# A nanobody against a MarR family regulator

Target, a MarR family transcriptional regulator from Actinomycetota: MRRRLRQSQAEGELTLPETAALSRLHRAGPTTSAALARLEQITPQSMGATLGSLEARGLVARGADPDDGRRVILSLTAAGGEVLRSRRNAKAEQLAQALAAEFTREELAQLLAAAPLIERVAERL

Starting nanobody: DVQLQESGGGLVQAGGSLRLSCAASGSISSFDQVGWWRQAPGKEREFVARIDRYGDTLLADSVKGRFTISIDSAENTLALQMNRLKPEDTAVYYCFATKKEFYWGQGTQVTVSS

Co-folded model of the target and the binder:
């Protein structure tokens, strides 16, 4: 499973650092380059290179902070959002195929039917 | 060039409500994201809320459950409904929009008295 997901990411247009930065912008909203570097635990120079690549591809928008012209604010573009949606769909398809390979349809149905009962047992612990 | 103009700011008692509006010179639905930042005295600007072209919203934790962001397509405006306002919400509120570039409004003052 992990190998198939990693291969799908590697076959996309984006590197893993680029995907991580886009995902962070999606979850956290617009933020500064410095804050993004800190959140992703990489150097400012590495984040700058990653964001430069994303900006050149039109996947992020850049603007100056009006209160501090040295600060750069980044935001996800529509194209950036579409890339994330497309990758999520591809990952979901890979996961569905892996689950189908490990369980029969009947076994999956049994798991779904048992979930409420397992939840009741968990409530007693 | 994109022009953004905020309105609806003012003075309100704690616990009260205000509705901010932002008018754009172009179609608001054409932007990738539109939203609000705010700046309290002596602090850096901070993100408040945004809505993207799919209608998905994101709000800062400090305003979740109290603020609602929406687009009025008929009026071509972005709105921020602010309920249960606290003195800590006192700030200049800036409309922003993004596409290729990042555009800012001039800001509108919101003051919440205790």
């Amino acid at each position: 499973m992990r190998r198939r997901l990693r291969q799908s990411q590697a076959e996309g247009e984006l590197t893993l650092p680029e995907t991580a930065a886009l995902s962070r912008l999606h979850r956290a909203g617009p933020t500064t380059s410095a804050a993004l570097a800190r959140l992703e635990q990489i150097t400012p120079q590495s984040m700058g290179a990653t964001l430069g690549s994303l900006e050149a591809r039109g996947l992020v928008a850049r603007g100056a902070d009006p209160d501090d012209g040295r600060r750069v604010i980044l935001s996800l573009t529509a194209a950036g959002g579409e890339v994330l949606r497309s990758r999520r769909n591809a990952k979901a398809e890979q996961l569905a195929q892996a689950l189908a390979a490990e369980f029969t349809r009947e076994e999956l149905a049994q798991l779904l039917a048992a979930a409420p009962l397992i939840e009741r047992v968990a409530e007693r612990l | 060039d994109v022009q953004l103009q905020e309105s609806g700011g003012g003075l309100v008692q704690a616990g009260g409500s205000l509705r901010l509006s932002c008018a754009a010179s172009g179609s608001i639905s054409s932007f990738d994201q539109v939203g609000w930042w705010r700046q309290a005295p002596g602090k850096e600007r901070e993100f408040v809320a945004r809505i993207d072209r799919y209608g998905d919203t994101l709000l800062a934790d400090s305003v979740k459950g109290r603020f609602t962001i929406s687009i009025d397509s008929a009026e071509n405006t972005l709105a921020l409904q602010m309920n249960r306002l606290k003195p800590e919400d006192t700030a200049v509120y800036y409309c922003f929009a993004t596409k290729k570039e990042f555009y800012w409004g001039q800001g509108t003052q919101v003051t919440v008295s205790s």

The site combined the target's strand residues A61 to A64, I73, S75 and L76, the loops holding P30 and D67, and helical patches at H26 to A28 and A78 to R85. Numbering runs sequentially along each chain, without an antibody scheme.

Structures and outcomes alike were computed rather than measured, with each edit's effect inferred from the quality of the predicted interface. Each round edited the best design so far, called the template.

## CDR3, CDR1 and the target's strands

Round 1 made E101D in CDR3, where the glutamate had only grazed the target's R62. Introduced into the binder, the edit gave a predicted affinity that was about conserved, and the template stayed. D101 made no steady contact, so that fleeting touch probably contributed little.

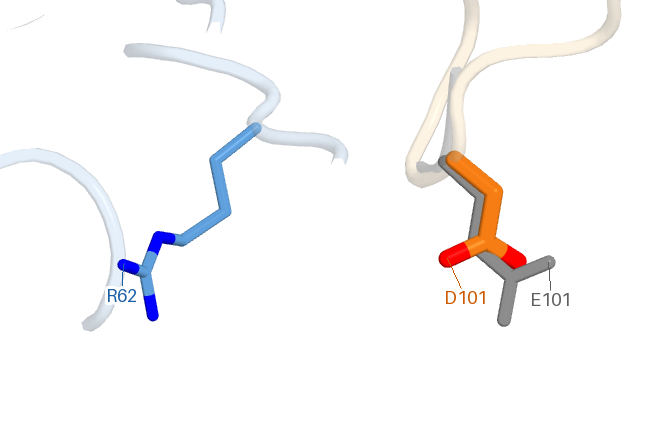
E101D beside the target's R62, with the old side chain gray, the new one orange and target residues blue. Dashes in these pictures mark polar contacts in a single prediction; some don't hold up in repeat predictions, and the text doesn't count them.

Round 2 paired Q33L in CDR1 with D56E in CDR2. Q33 had hydrogen-bonded to the backbone of the target's L76, while D56 had no steady partner. Carrying both, the binder was predicted to attach less firmly, and neither was kept. The variant had no reliable pose. Leucine's side chain cannot hydrogen-bond, which may have mattered, but D56E could also have been responsible.

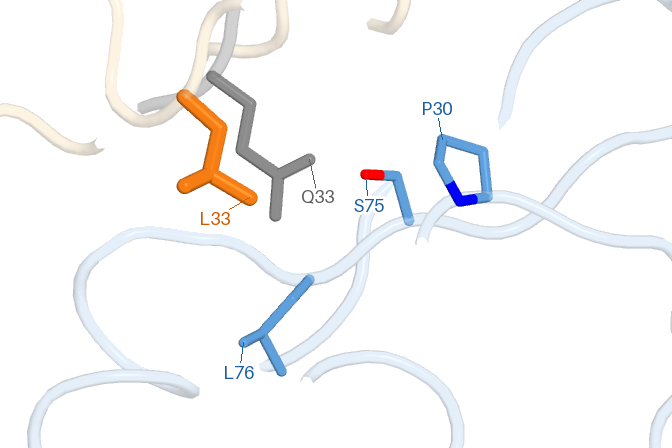
Q33L with the target's P30, S75 and L76.

Round 3 combined Q33L, Y54W and T98Q. Besides Q33's bond to L76, the old contacts were Y54's hydrogen bond to the target's E82 and packing against R85, and T98's light touch on S75. Following these edits, the binder was expected to bind more tightly, and it became the template.

W54 spread across the target's A78, G81, E82 and R85, a helical surface where small residues plausibly leave room for a broad ring. Q98 packed against A61 and hydrogen-bonded to S75 and the L76 backbone, perhaps replacing the bond Q33 had supplied. L33 only brushed P30, S75 and L76, and the binder's F96 loosened against P30. No single edit could be credited.

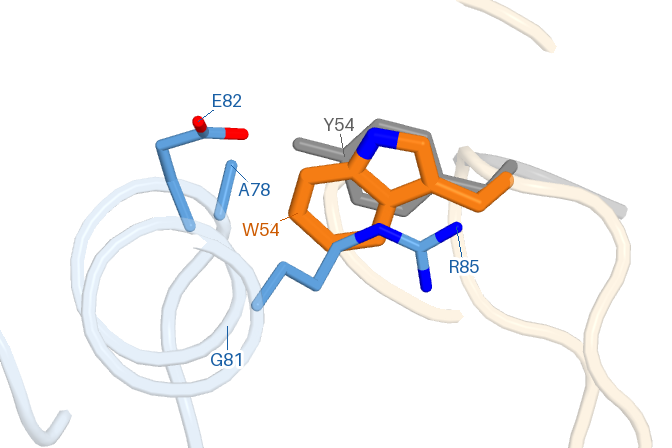
Y54W with the target's A78, G81, E82 and R85.

Round 4 tried D56H, F96Y and F102N. D56 had lightly touched the target's H26, and F96 its P30, while F102 lay across A61, R62, G63, I73 and S75. The variant behaved as a much weaker binder in the prediction and was dropped. Its placement was uncertain. Trading F102's broad ring for a small polar amide was the likeliest cause, though it was not tested alone.

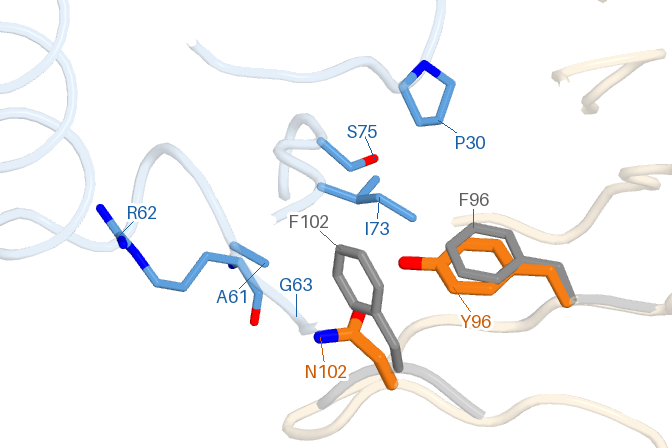
F102N and F96Y overlaid on the template's pose, with the target's P30, A61 to G63, I73 and S75.

## CDR2 and the helical patches

Round 5 made L33T, R53I and D56Y. L33 had skimmed the target's P30, S75 and L76, R53 had rested against A78, and D56 had grazed H26. The predicted effect on affinity was strongly detrimental, so the template stood. No dependable pose emerged. Branched isoleucine may have fitted poorly where arginine's flexible chain had lain, but any of the three edits could have contributed.

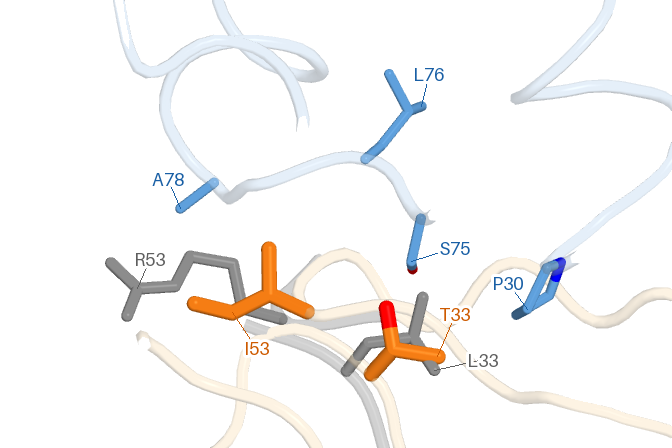
L33T and R53I with the target's P30, S75, L76 and A78.

Round 6 replaced two CDR2 aspartates through D52H and D56L. D52 had no steady target contact, and D56 only its slight one with H26. Together, the edits sharply compromised the predicted affinity and were discarded. The variant could not be placed reliably, and such sparse contacts did not explain the loss. The aspartates may have helped shape the loop or complemented nearby target arginines.

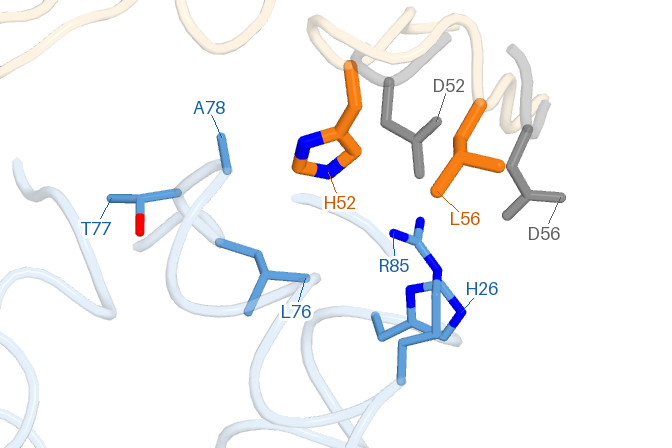
D52H and D56L with the target's H26, L76 to A78 and R85.

Round 7 made L58H alone, at a leucine that had packed against the target's R27 and A28. With histidine there, the binder was predicted to attach far less firmly, and L58 stayed. No clear pose was found. Alanine's methyl group and the hydrocarbon stretch of arginine offer a nonpolar surface, which probably suited leucine better than a flat, polar ring.

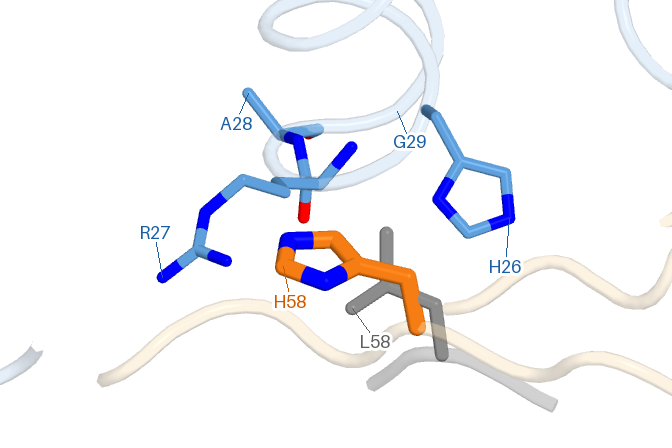
L58H with the target's H26 to G29.

## Around T77 and A78

Round 8 tested D32Y in CDR1. D32 had nestled against the target's T77 and A78 and hydrogen-bonded to the A78 backbone. After this edit, the binder was expected to bind far less tightly, and the template was retained. The model gave no trustworthy pose. A78 sits at the start of a helix, where exposed backbone NH groups tend to welcome a carboxylate, and bulky tyrosine probably could not reproduce that fit.

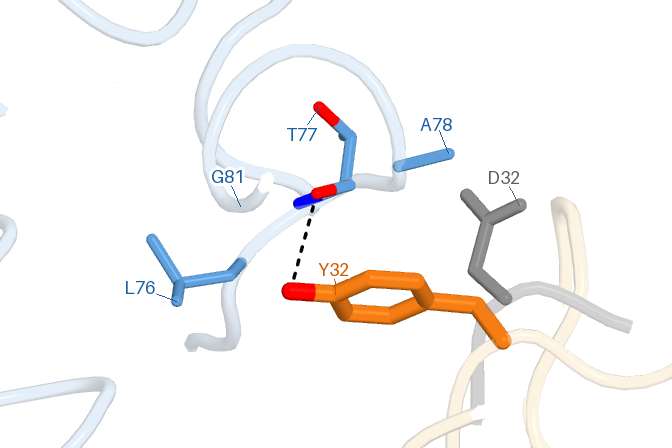
D32Y with the target's L76 to A78 and G81.

Round 9 made D32E at the same contact with T77 and A78. The variant was modelled as a far poorer binder and was set aside. It too lacked a settled pose. Glutamate keeps the charge and adds just one methylene, so the position seemed to depend on aspartate's exact reach as well as its chemistry.

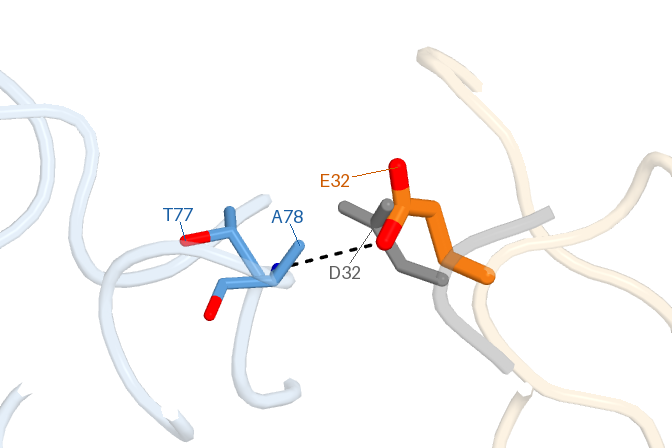
D32E with the target's T77 and A78.

Round 10 combined D32L, L58N and F102L, at residues that had met the target's T77 and A78, its R27 and A28, and its strand face, respectively. The expected effect on affinity was severely detrimental, and nothing was carried forward. The pose was unresolved. Losing a hydrogen-bonding group, a nonpolar side chain and an aromatic ring together left several plausible causes.

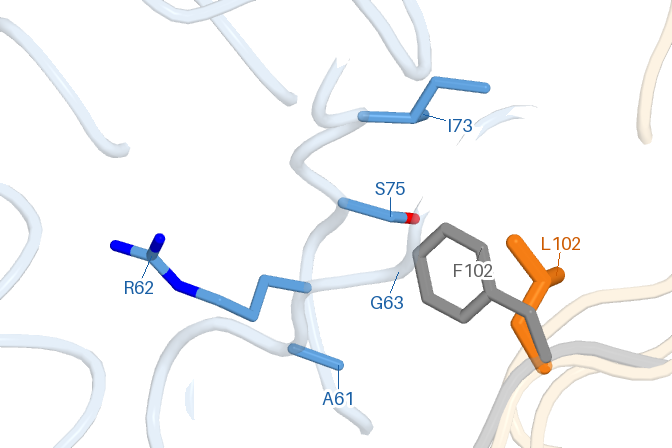
F102L overlaid on the template's pose, with the target's A61 to G63, I73 and S75.

Round 11 made L33M, D52N and L58M. L33 had been lightly touching the target's P30, S75 and L76, D52 had no steady partner, and L58 lay against R27 and A28. Introduced together, they gave a greatly reduced predicted affinity and were not kept. No convincing pose remained. Leucine's shape at 58 or the charge at 52 may have mattered, but these chemically mild edits were not separated.

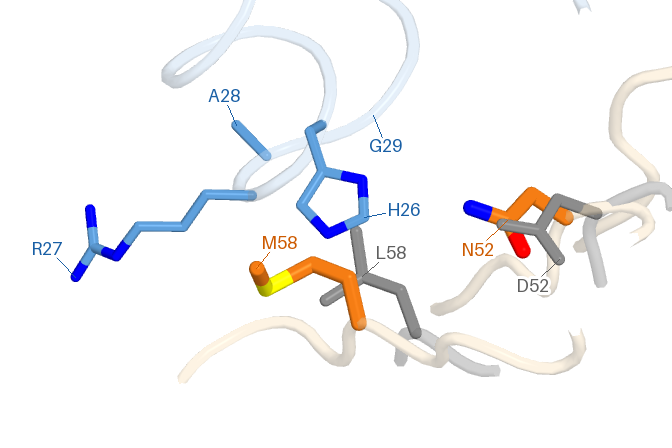
L58M and D52N with the target's H26 to G29.

## The P30 patch and the strand face

Round 12 paired S29D in CDR1 with F96W in CDR3. S29 had no steady contact, and F96 only skimmed the target's P30. Carrying both, the binder was predicted to attach far more firmly, and it became the template. W96 packed against P30, while D29 still had no steady partner. Proline stacks well on aromatic rings, and the larger indole probably closed a gap, although a contribution from S29D could not be excluded.

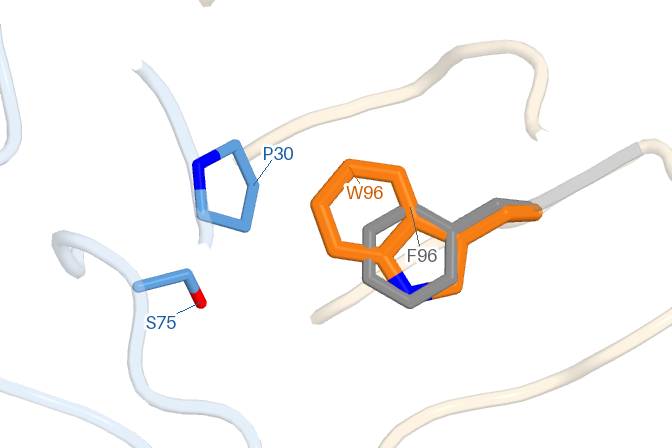
F96W with the target's P30 and S75.

Round 13 tried D32P, W54Y and F102R. D32 had held the target's T77 and A78, W54 had covered A78, G81, E82 and R85, and F102 had packed against A61 to G63 and I73. Following these edits, binding was expected to be much weaker, and the template stayed. The variant had no reliable placement. Tyrosine at 54 had been accommodated in the starting design, so suspicion fell more on losing D32 and on putting a positive charge near the target's R62.

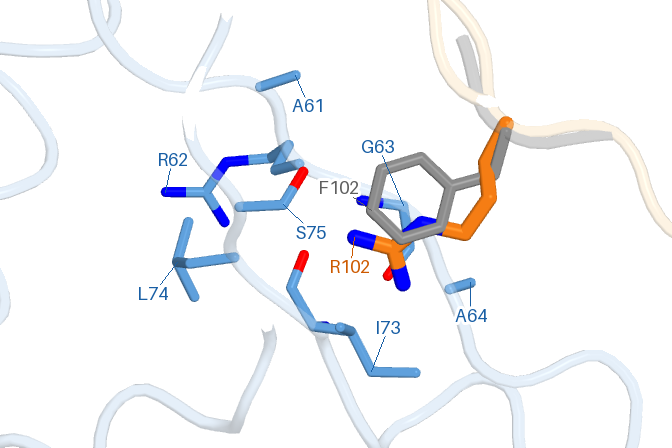
F102R overlaid on the template's pose, with the target's A61 to A64 and I73 to S75.

Round 14 made K100G in CDR3, where lysine had just brushed the target's A61. The variant behaved as an improved binder in the prediction and became the template. G100 touched A61 and R62 only lightly, so contacts did not explain the gain. Glycine may have eased the loop's turn, or removing the charge may have reduced repulsion from R62.

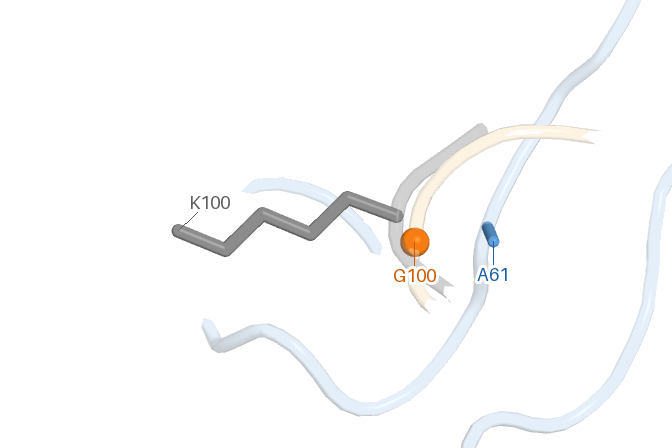
K100G with the target's A61.

Round 15 combined W54D, G100W and F102Q. W54 had covered the target's helix from A78 to R85, G100 had grazed A61 and R62, and F102 had spanned the strands. The computed effect on affinity was heavily detrimental, and the edits were dropped. No firm pose was obtained. Two packing rings were lost, aspartate was put near the target's E82, and a flexible glycine became bulky, any of which could have hurt.

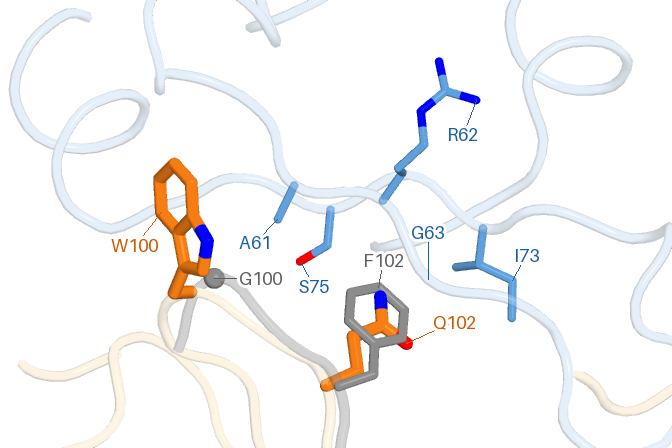
F102Q and G100W overlaid on the template's pose, with the target's A61 to G63, I73 and S75.

Round 16 made D32W, L33G and F102K. D32 had bonded to the target's A78 backbone, L33 had brushed S75 and L76, and F102 had covered A61 to G63, I73 and S75. With these edits, predicted affinity fell steeply, and the template was unchanged. The pose was again uncertain. Bulk at 32 and a positive charge at 102 echoed earlier losses, though neither was isolated here.

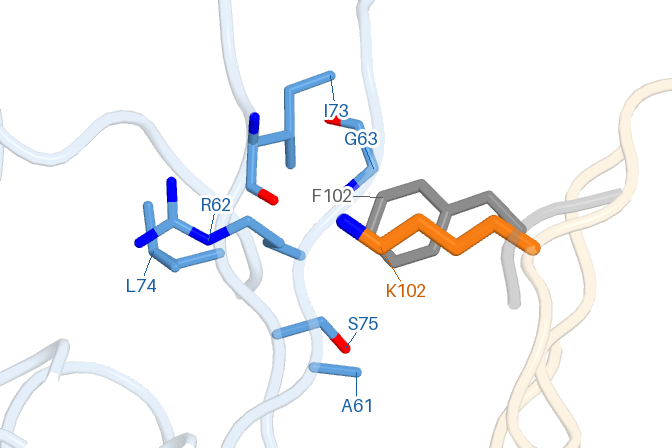
F102K overlaid on the template's pose, with the target's A61 to G63 and I73 to S75.

## The whole interface

The best design came from round 14 and carried S29D, Q33L, Y54W, F96W, T98Q and K100G. It was predicted to bind far better than the start, with a confidently modelled interface.

Final nanobody: DVQLQESGGGLVQAGGSLRLSCAASGSIDSFDLVGWWRQAPGKEREFVARIDRWGDTLLADSVKGRFTISIDSAENTLALQMNRLKPEDTAVYYCWAQKGEFYWGQGTQVTVSS

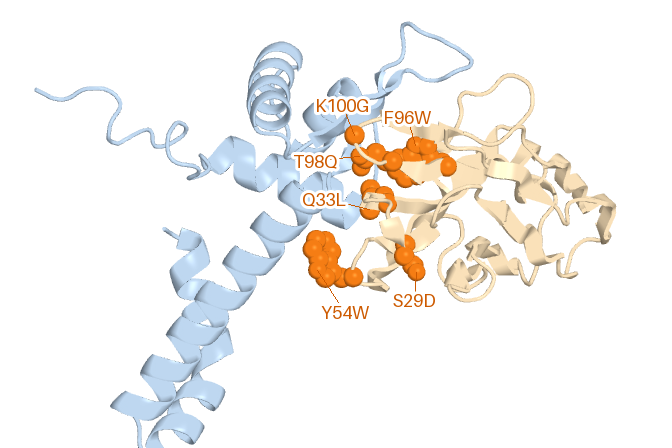
The final complex, with the target pale blue, the binder pale orange and side chains that differ from the start as orange spheres.

The predictions favored broad aromatic side chains on three target patches: binder W54 on the helix from A78 to R85, W96 on P30 and S75, and F102 across the strands. They also favored a short aspartate at binder position 32 for the A78 backbone, leucine at 58 against R27 and A28, a hydrogen-bonding glutamine at 98 for S75 and L76, and glycine over lysine at 100. Support was most direct at 32, 58 and 100, where edits were tested alone.

The framework, which was never edited, also carried the modelled interface. Binder W37 and F47 packed around the target's P30, W104 met P66, E44 formed a salt bridge with R71, and R45 paired with D65 and D67. In CDR2, R50 bonded to the target's H26 backbone, R53 rested on A78, and D56 formed a salt bridge with R85.

The predictions argued against larger side chains at binder position 32 and histidine at 58. Replacing D52, D56 or F102 also accompanied a predicted loss every time, though always alongside other edits, so these residues looked safest left in place.